User: The target is the HicA toxin of a toxin-antitoxin system from Actinomycetes.

Target sequence: MDKDLRKVLEEAERQGFSVKRTRKGHYQVRNAENVVVAVFSGTASDHRSLRNGIAQLKRAGFIWR

Starting minibinder: SNSVDFDAVEAMMSEALEGVREHREILRSREGRDRIQEATDEAIVVVAILSPKYGASESLYGRMLRILTQINNLVDEAEAAAAQ

A model of the two together, with the target as the first chain:
Amino acid sequence: MDKDLRKVLEEAERQGFSVKRTRKGHYQVRNAENVVVAVFSGTASDHRSLRNGIAQLKRAGFIWR
Amino acid sequence: SNSVDFDAVEAMMSEALEGVREHREILRSREGRDRIQEATDEAIVVVAILSPKYGASESLYGRMLRILTQINNLVDEAEAAAAQ
Repeated sequence: MDKDLRKVLEEAERQGFSVKRTRKGHYQVRNAENVVVAVFSGTASDHRSLRNGIAQLKRAGFIWR
Repeated sequence: SNSVDFDAVEAMMSEALEGVREHREILRSREGRDRIQEATDEAIVVVAILSPKYGASESLYGRMLRILTQINNLVDEAEAAAAQ
């Protein structure tokens, strides 16, 4: 797993989100109501892809600076 | 005007949710749960990645993810029931 992606997912878990890895290597981030609010690709080293996922998470209450 | 008709896509997802609810016997087998789970996970990726690129509103995007999440929740409930 990419180091930057790992940091984001670990922080999301600290903030009360949960992470589910799918068979095809995507990470679904879910809120406390178990609703998917963001998806990350485990193979993406593209910073735009990571930024898009972080933006999705922020709309759901994720704090990242 | 070659945009994706996201309202039609949402309607299809709602029909899929209703179909799973009406035919819950598909979730009694591991094969049925795996099939529904895999299809739903793939659709969630498509919605999450493609909807912003094709101009779906954020409210429509959120509704589509909620519908797909409800299907996943039915699978999770059926898996828990099978484990009892």

All structures and changes in binding discussed here are computed predictions, with no measurement to confirm them.

What does D34K/I44F/Y61L do to the binder in the first round?

Expert: The modelled interface deteriorates. Binder positions 34 and 44 lie in helix 3, and 61 in helix 4. Neither design can be placed reliably on the target, so contacts offer no explanation, and no single substitution can be blamed.

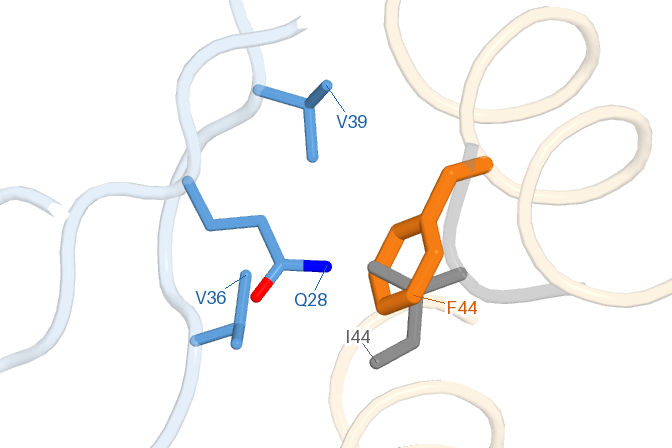
I44F with target Q28, V36 and V39, showing the old side chain in gray, the new one in orange and target residues in blue. Only one of the repeated predictions is pictured each time, with dashes for its possible hydrogen bonds; the text goes by what most predictions agree on, which may be fewer bonds.

User: What about T69I?

Expert: It also makes the modelled interface worse. This helix 4 position trades a hydroxyl for more hydrocarbon, but the binding arrangement is still too uncertain to say why that hurts.

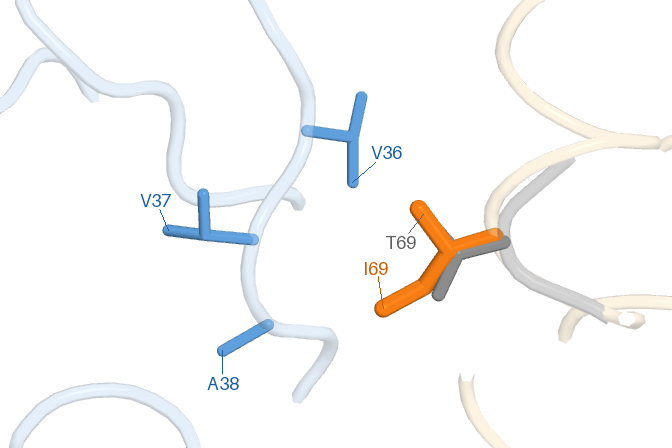
T69I with target V36, V37 and A38, the old binder overlaid on the new pose.

User: How does D76M fare?

Expert: Again the modelled interface deteriorates. Methionine removes a negative charge from helix 4, though there are no dependable contacts to compare.

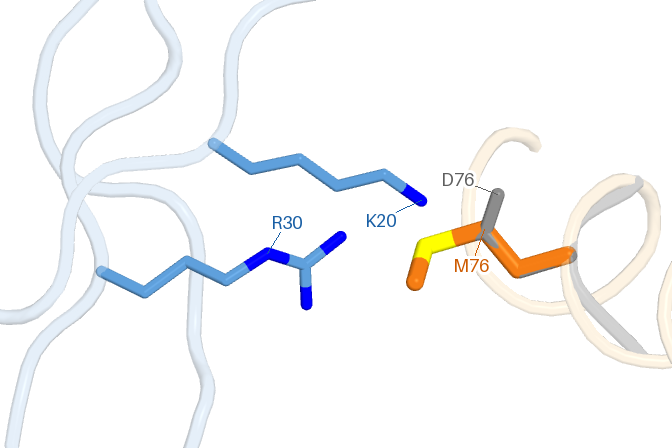
D76M with target K20 and R30, the old binder overlaid on the new pose.

User: And T69W?

Expert: The result is a poorer modelled interface, so the starting sequence remains the baseline. Both larger, more hydrophobic replacements for binder T69 lose ground, and neither gives a trustworthy complex to explain it.

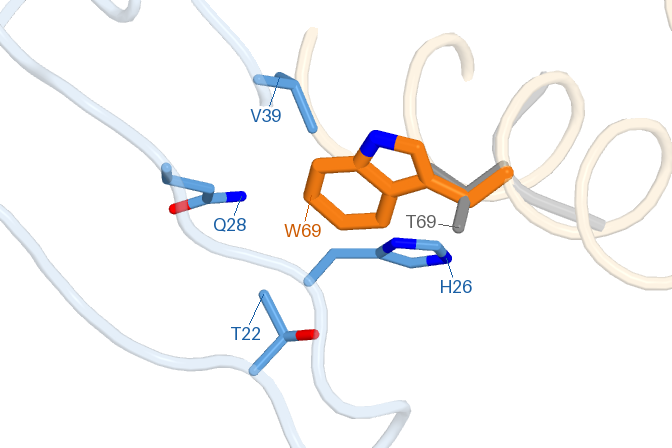
T69W with target T22, H26, Q28 and V39, the old binder overlaid on the new pose.

User: What happens with R30E in the binder?

Expert: The modelled interface improves greatly. Where the binder had no well-defined placement, E30 in helix 3 now rests against target R23 and forms a salt bridge with it. Reversing the charge plausibly turns repulsion between arginines into attraction. This becomes the baseline.

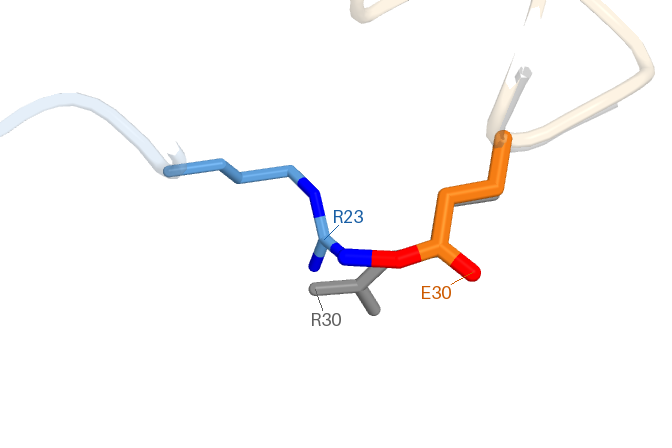
R30E with target R23, the old binder overlaid on the new pose.

User: What does M13F/E38D/P52E do?

Expert: It brings a large improvement in the modelled interface, and all three substitutions join the baseline. In helix 3, binder E38 only grazes target K24, whereas the shorter D38 forms a salt bridge with it. Binder position 52, in the same helix, just brushes target R59 as either proline or glutamate. Position 13 in helix 1 has no lasting target contact before or after. The salt bridge may contribute, but this round cannot separate the three effects.

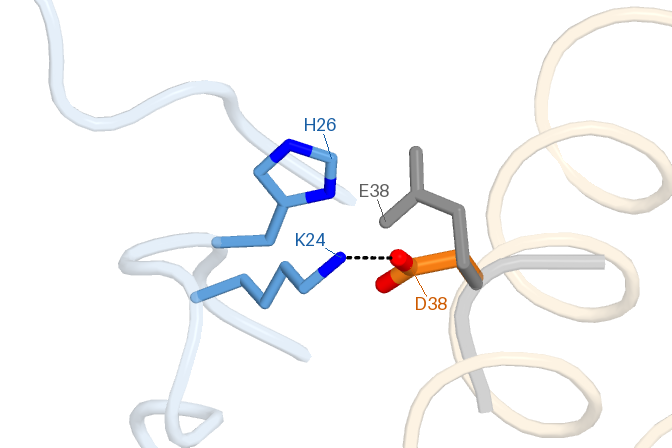
E38D with target K24 and H26.

User: How about E30Y?

Expert: The modelled interface deteriorates, so E30 stays. Tyrosine still lies against target R23 but cannot form the salt bridge. Binder D34 gains a salt bridge to target K24, and binder D38 packs against that lysine, yet these apparently do not compensate. Charge seems to matter at position 30 beyond packing alone.

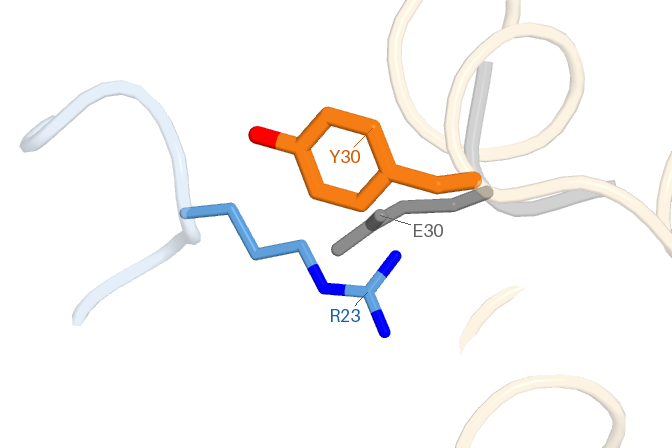
E30Y with target R23.

User: What comes of D76N?

Expert: A sharp deterioration of the modelled interface follows. Binder D76 forms salt bridges with target K20 and R30, while asparagine hardly reaches either. The side chains are similar in size, which points to the lost charge as the cause. A new hydrogen bond from binder Y61 to target Q56 does not rescue the variant, and D76 is kept.

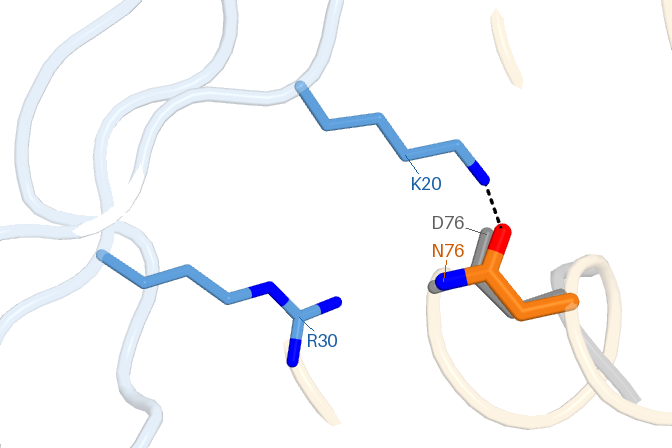
D76N with target K20 and R30.

User: And Y61T?

Expert: The modelled interface becomes much worse. Binder Y61 lies against target R59, whereas the small threonine makes no persistent contact. Packing is also lost between binder D41 and target Q28, and between binder L65 and target V37, although binder D38 gains some against target K24. The ring may both cover the arginine and help seat the helices. The baseline keeps Y61.

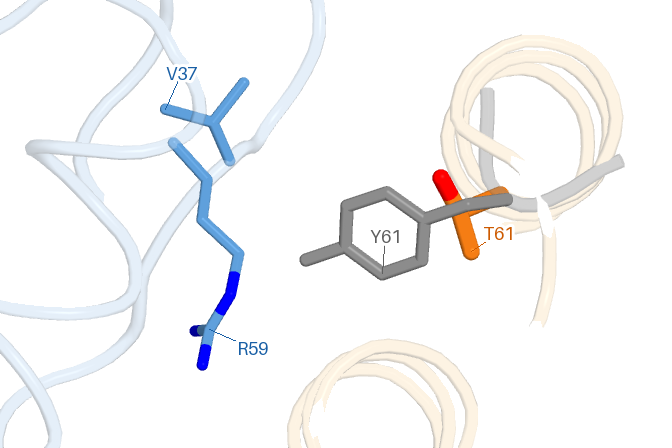
Y61T with target V37 and R59.

User: What does the round with N72L show?

Expert: The modelled interface improves. In helix 4, binder N72 hydrogen-bonds to target Q28; leucine gives that up and settles against target V36. Binder E79 also gains a salt bridge with target K20. Nonpolar contact with the valine, together with that charge pair, probably outweighs the lost bond. N72L is carried forward.

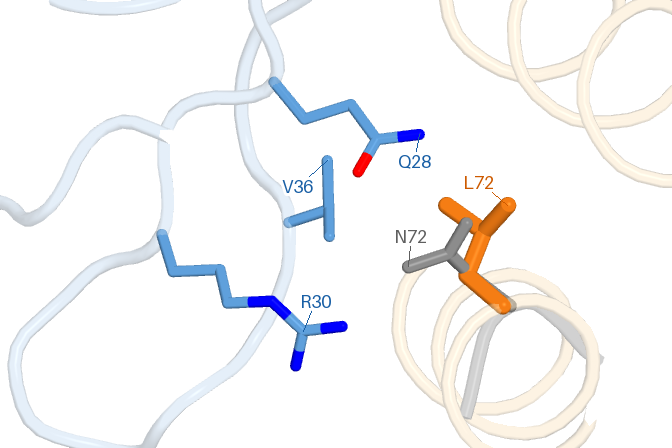
N72L with target Q28, R30 and V36.

User: How does Q37H/S51E/E58Q compare?

Expert: It makes the modelled interface deteriorate greatly, and the baseline stands. In helix 3, H37 keeps the glutamine's packing against target T22 and adds a hydrogen bond to target Q28, while S51E turns a hydrogen bond with target R59 into a salt bridge. Position 58 in helix 4 makes no stable contact either way. However, binder D41 loses its packing against target Q28, and binder E79 its salt bridge to target K20. The local gains may come at the expense of other contacts, though which substitution is responsible is unresolved.

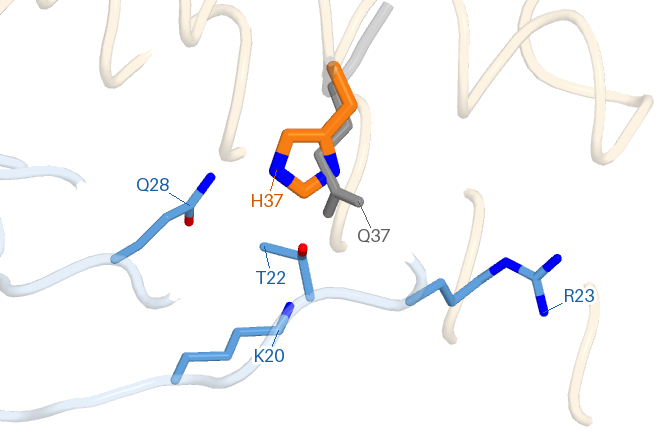
Q37H with target K20, T22, R23 and Q28.

User: What about E79K?

Expert: The modelled interface worsens severely, so E79 remains. Its salt bridge from helix 4 to target K20 gives way to positive charges side by side. The likely repulsion seems to shift the binder: its E30 loses target R23, and its Q37 loses target T22. New contacts from binder D38, D41 and V45 to target R23, T22 and H26, respectively, do not make up for this.

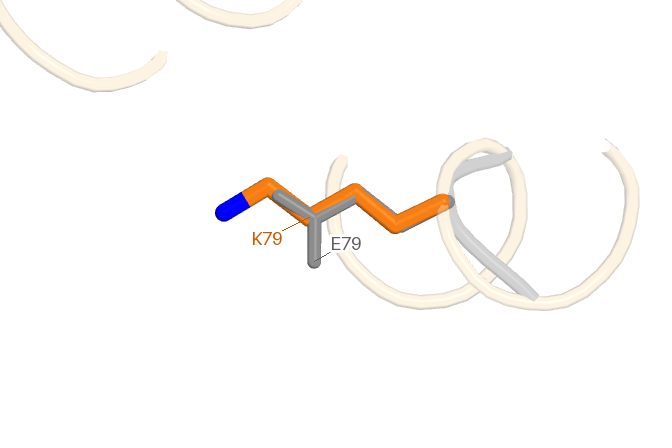
E79K, the old binder overlaid on the new pose, with no target residue near enough to draw.

User: What happens with E58D/D76Y/E79W?

Expert: There is a large deterioration in the modelled interface, and the variant is dropped. It no longer has a reliable placement on the target. In the baseline, binder E58 has no lasting contact, but D76 pairs with target K20 and R30, and E79 with target K20. Replacing those two acids with bulky neutral rings is a likely cause, although the substitutions are not tested separately.

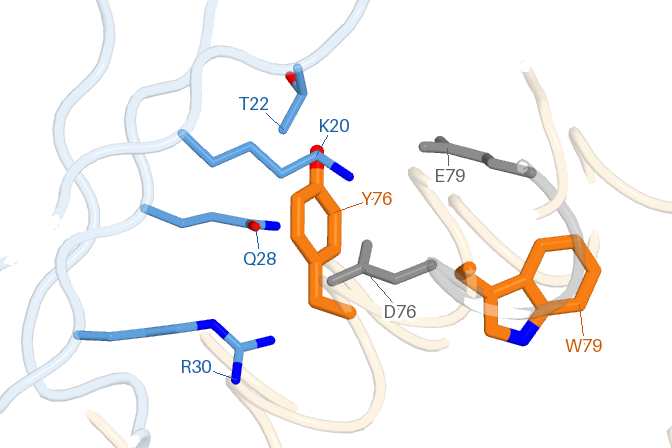
D76Y and E79W with target K20, T22, Q28 and R30, the variant overlaid on the earlier design's pose.

User: And D38E?

Expert: The modelled interface is essentially unchanged, and D38 stays. In the current baseline it only skims target K24 and H26, while the longer glutamate packs against K24. Either acid seems to serve here, which cautions against crediting E38D alone for the earlier gain.

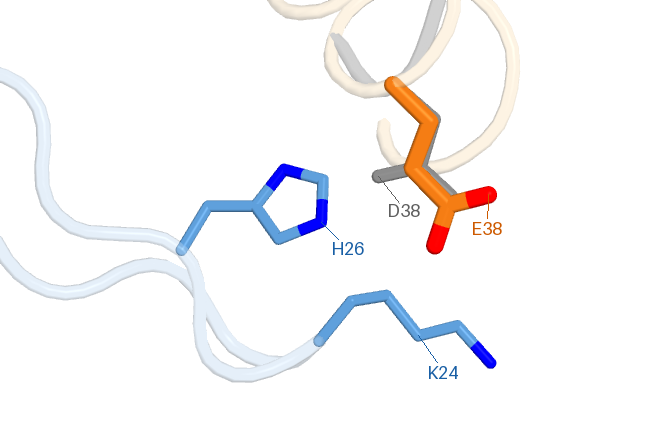
D38E with target K24 and H26.

User: What does G32V do?

Expert: It leaves the modelled interface about the same. Neither residue at this helix 3 position engages the target consistently, which may explain the indifference. The baseline retains G32.

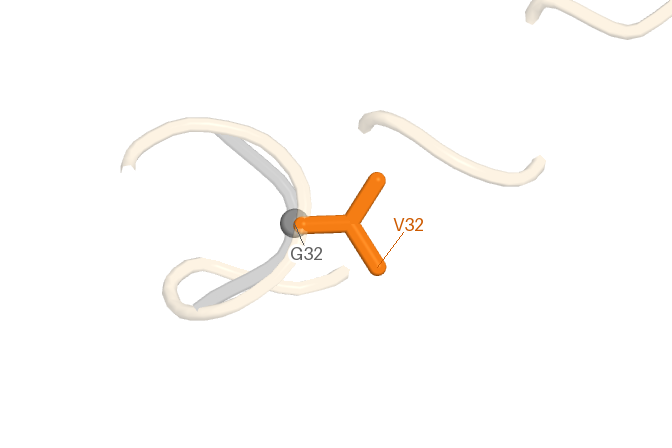
G32V, with no target residue near enough to draw.

User: How does Q37Y fare?

Expert: The modelled interface deteriorates steeply, so Q37 is kept. Tyrosine preserves the packing against target T22, adds packing against target Q28, and hydrogen-bonds to target K20 and Q28. Meanwhile, binder E79 switches its salt bridge from target K20 to R23. The variant containing Q37H also loses that pairing with K20, so a ring here may disturb neighbouring interactions worth more than those it adds.

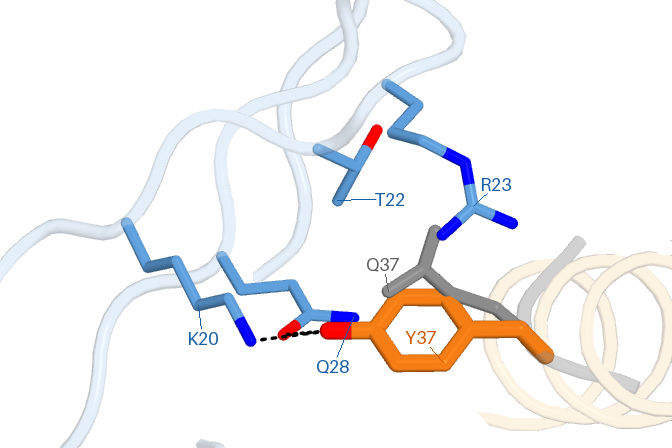
Q37Y with target K20, T22, R23 and Q28.

User: What about D41M?

Expert: The modelled interface holds roughly level, and D41 stays. This helix 3 aspartate hydrogen-bonds to target H26 and Q28 and packs against target Q28 and V39. Methionine loses the hydrogen bonds but extends the packing to target T22, while binder D76 loses its salt bridge with target K20. The broader nonpolar contact may offset the polar losses.

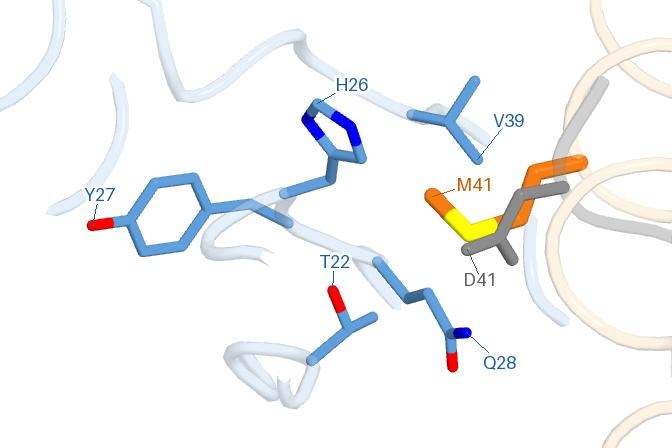
D41M with target T22, H26, Y27, Q28 and V39.

User: Which design is best overall?

Expert: The baseline carrying M13F/R30E/E38D/P52E/N72L is best, with a confidently predicted interface that is greatly improved over the start.

Its sequence: SNSVDFDAVEAMFSEALEGVREHREILRSEEGRDRIQDATDEAIVVVAILSEKYGASESLYGRMLRILTQILNLVDEAEAAAAQ

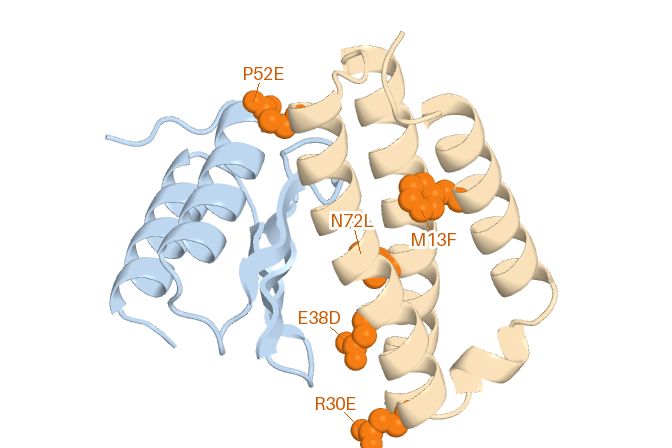
The whole final complex, with the target in pale blue, the binder in pale orange and side chains that differ from the start as orange spheres.

User: What does this target want from a binder?

Expert: The predictions favor acidic side chains on helices 3 and 4 facing the target's basic residues. Binder E30 and D34 pair with target R23, binder D76 with target K20 and R30, and binder E79 with target K20. Single substitutions support the acids at 30, 76 and 79.

They also favor nonpolar cover for the valines on the target's strands. Binder I44, V45, L65 and L72 supply it across target V36, V37 and V39, with the direct evidence coming from leucine at 72. Binder R66 and T69 lie against target V35, and T69 also hydrogen-bonds to the backbone of target V36. Against target R59, tyrosine at binder position 61 does far better than threonine.

Binder Q37 rests against target T22 and binder A48 against target Q56, while binder S51 and N73 hydrogen-bond to target R59 and R30, respectively. There is latitude at binder position 38 for either acid, at 41 for aspartate or methionine, and at 32 for glycine or valine.

The predictions argue against neutralizing or reversing the binder's key acids, shrinking Y61, or placing a ring at 37. They favor keeping the charge pairs around a hydrophobic patch over simply adding contacts.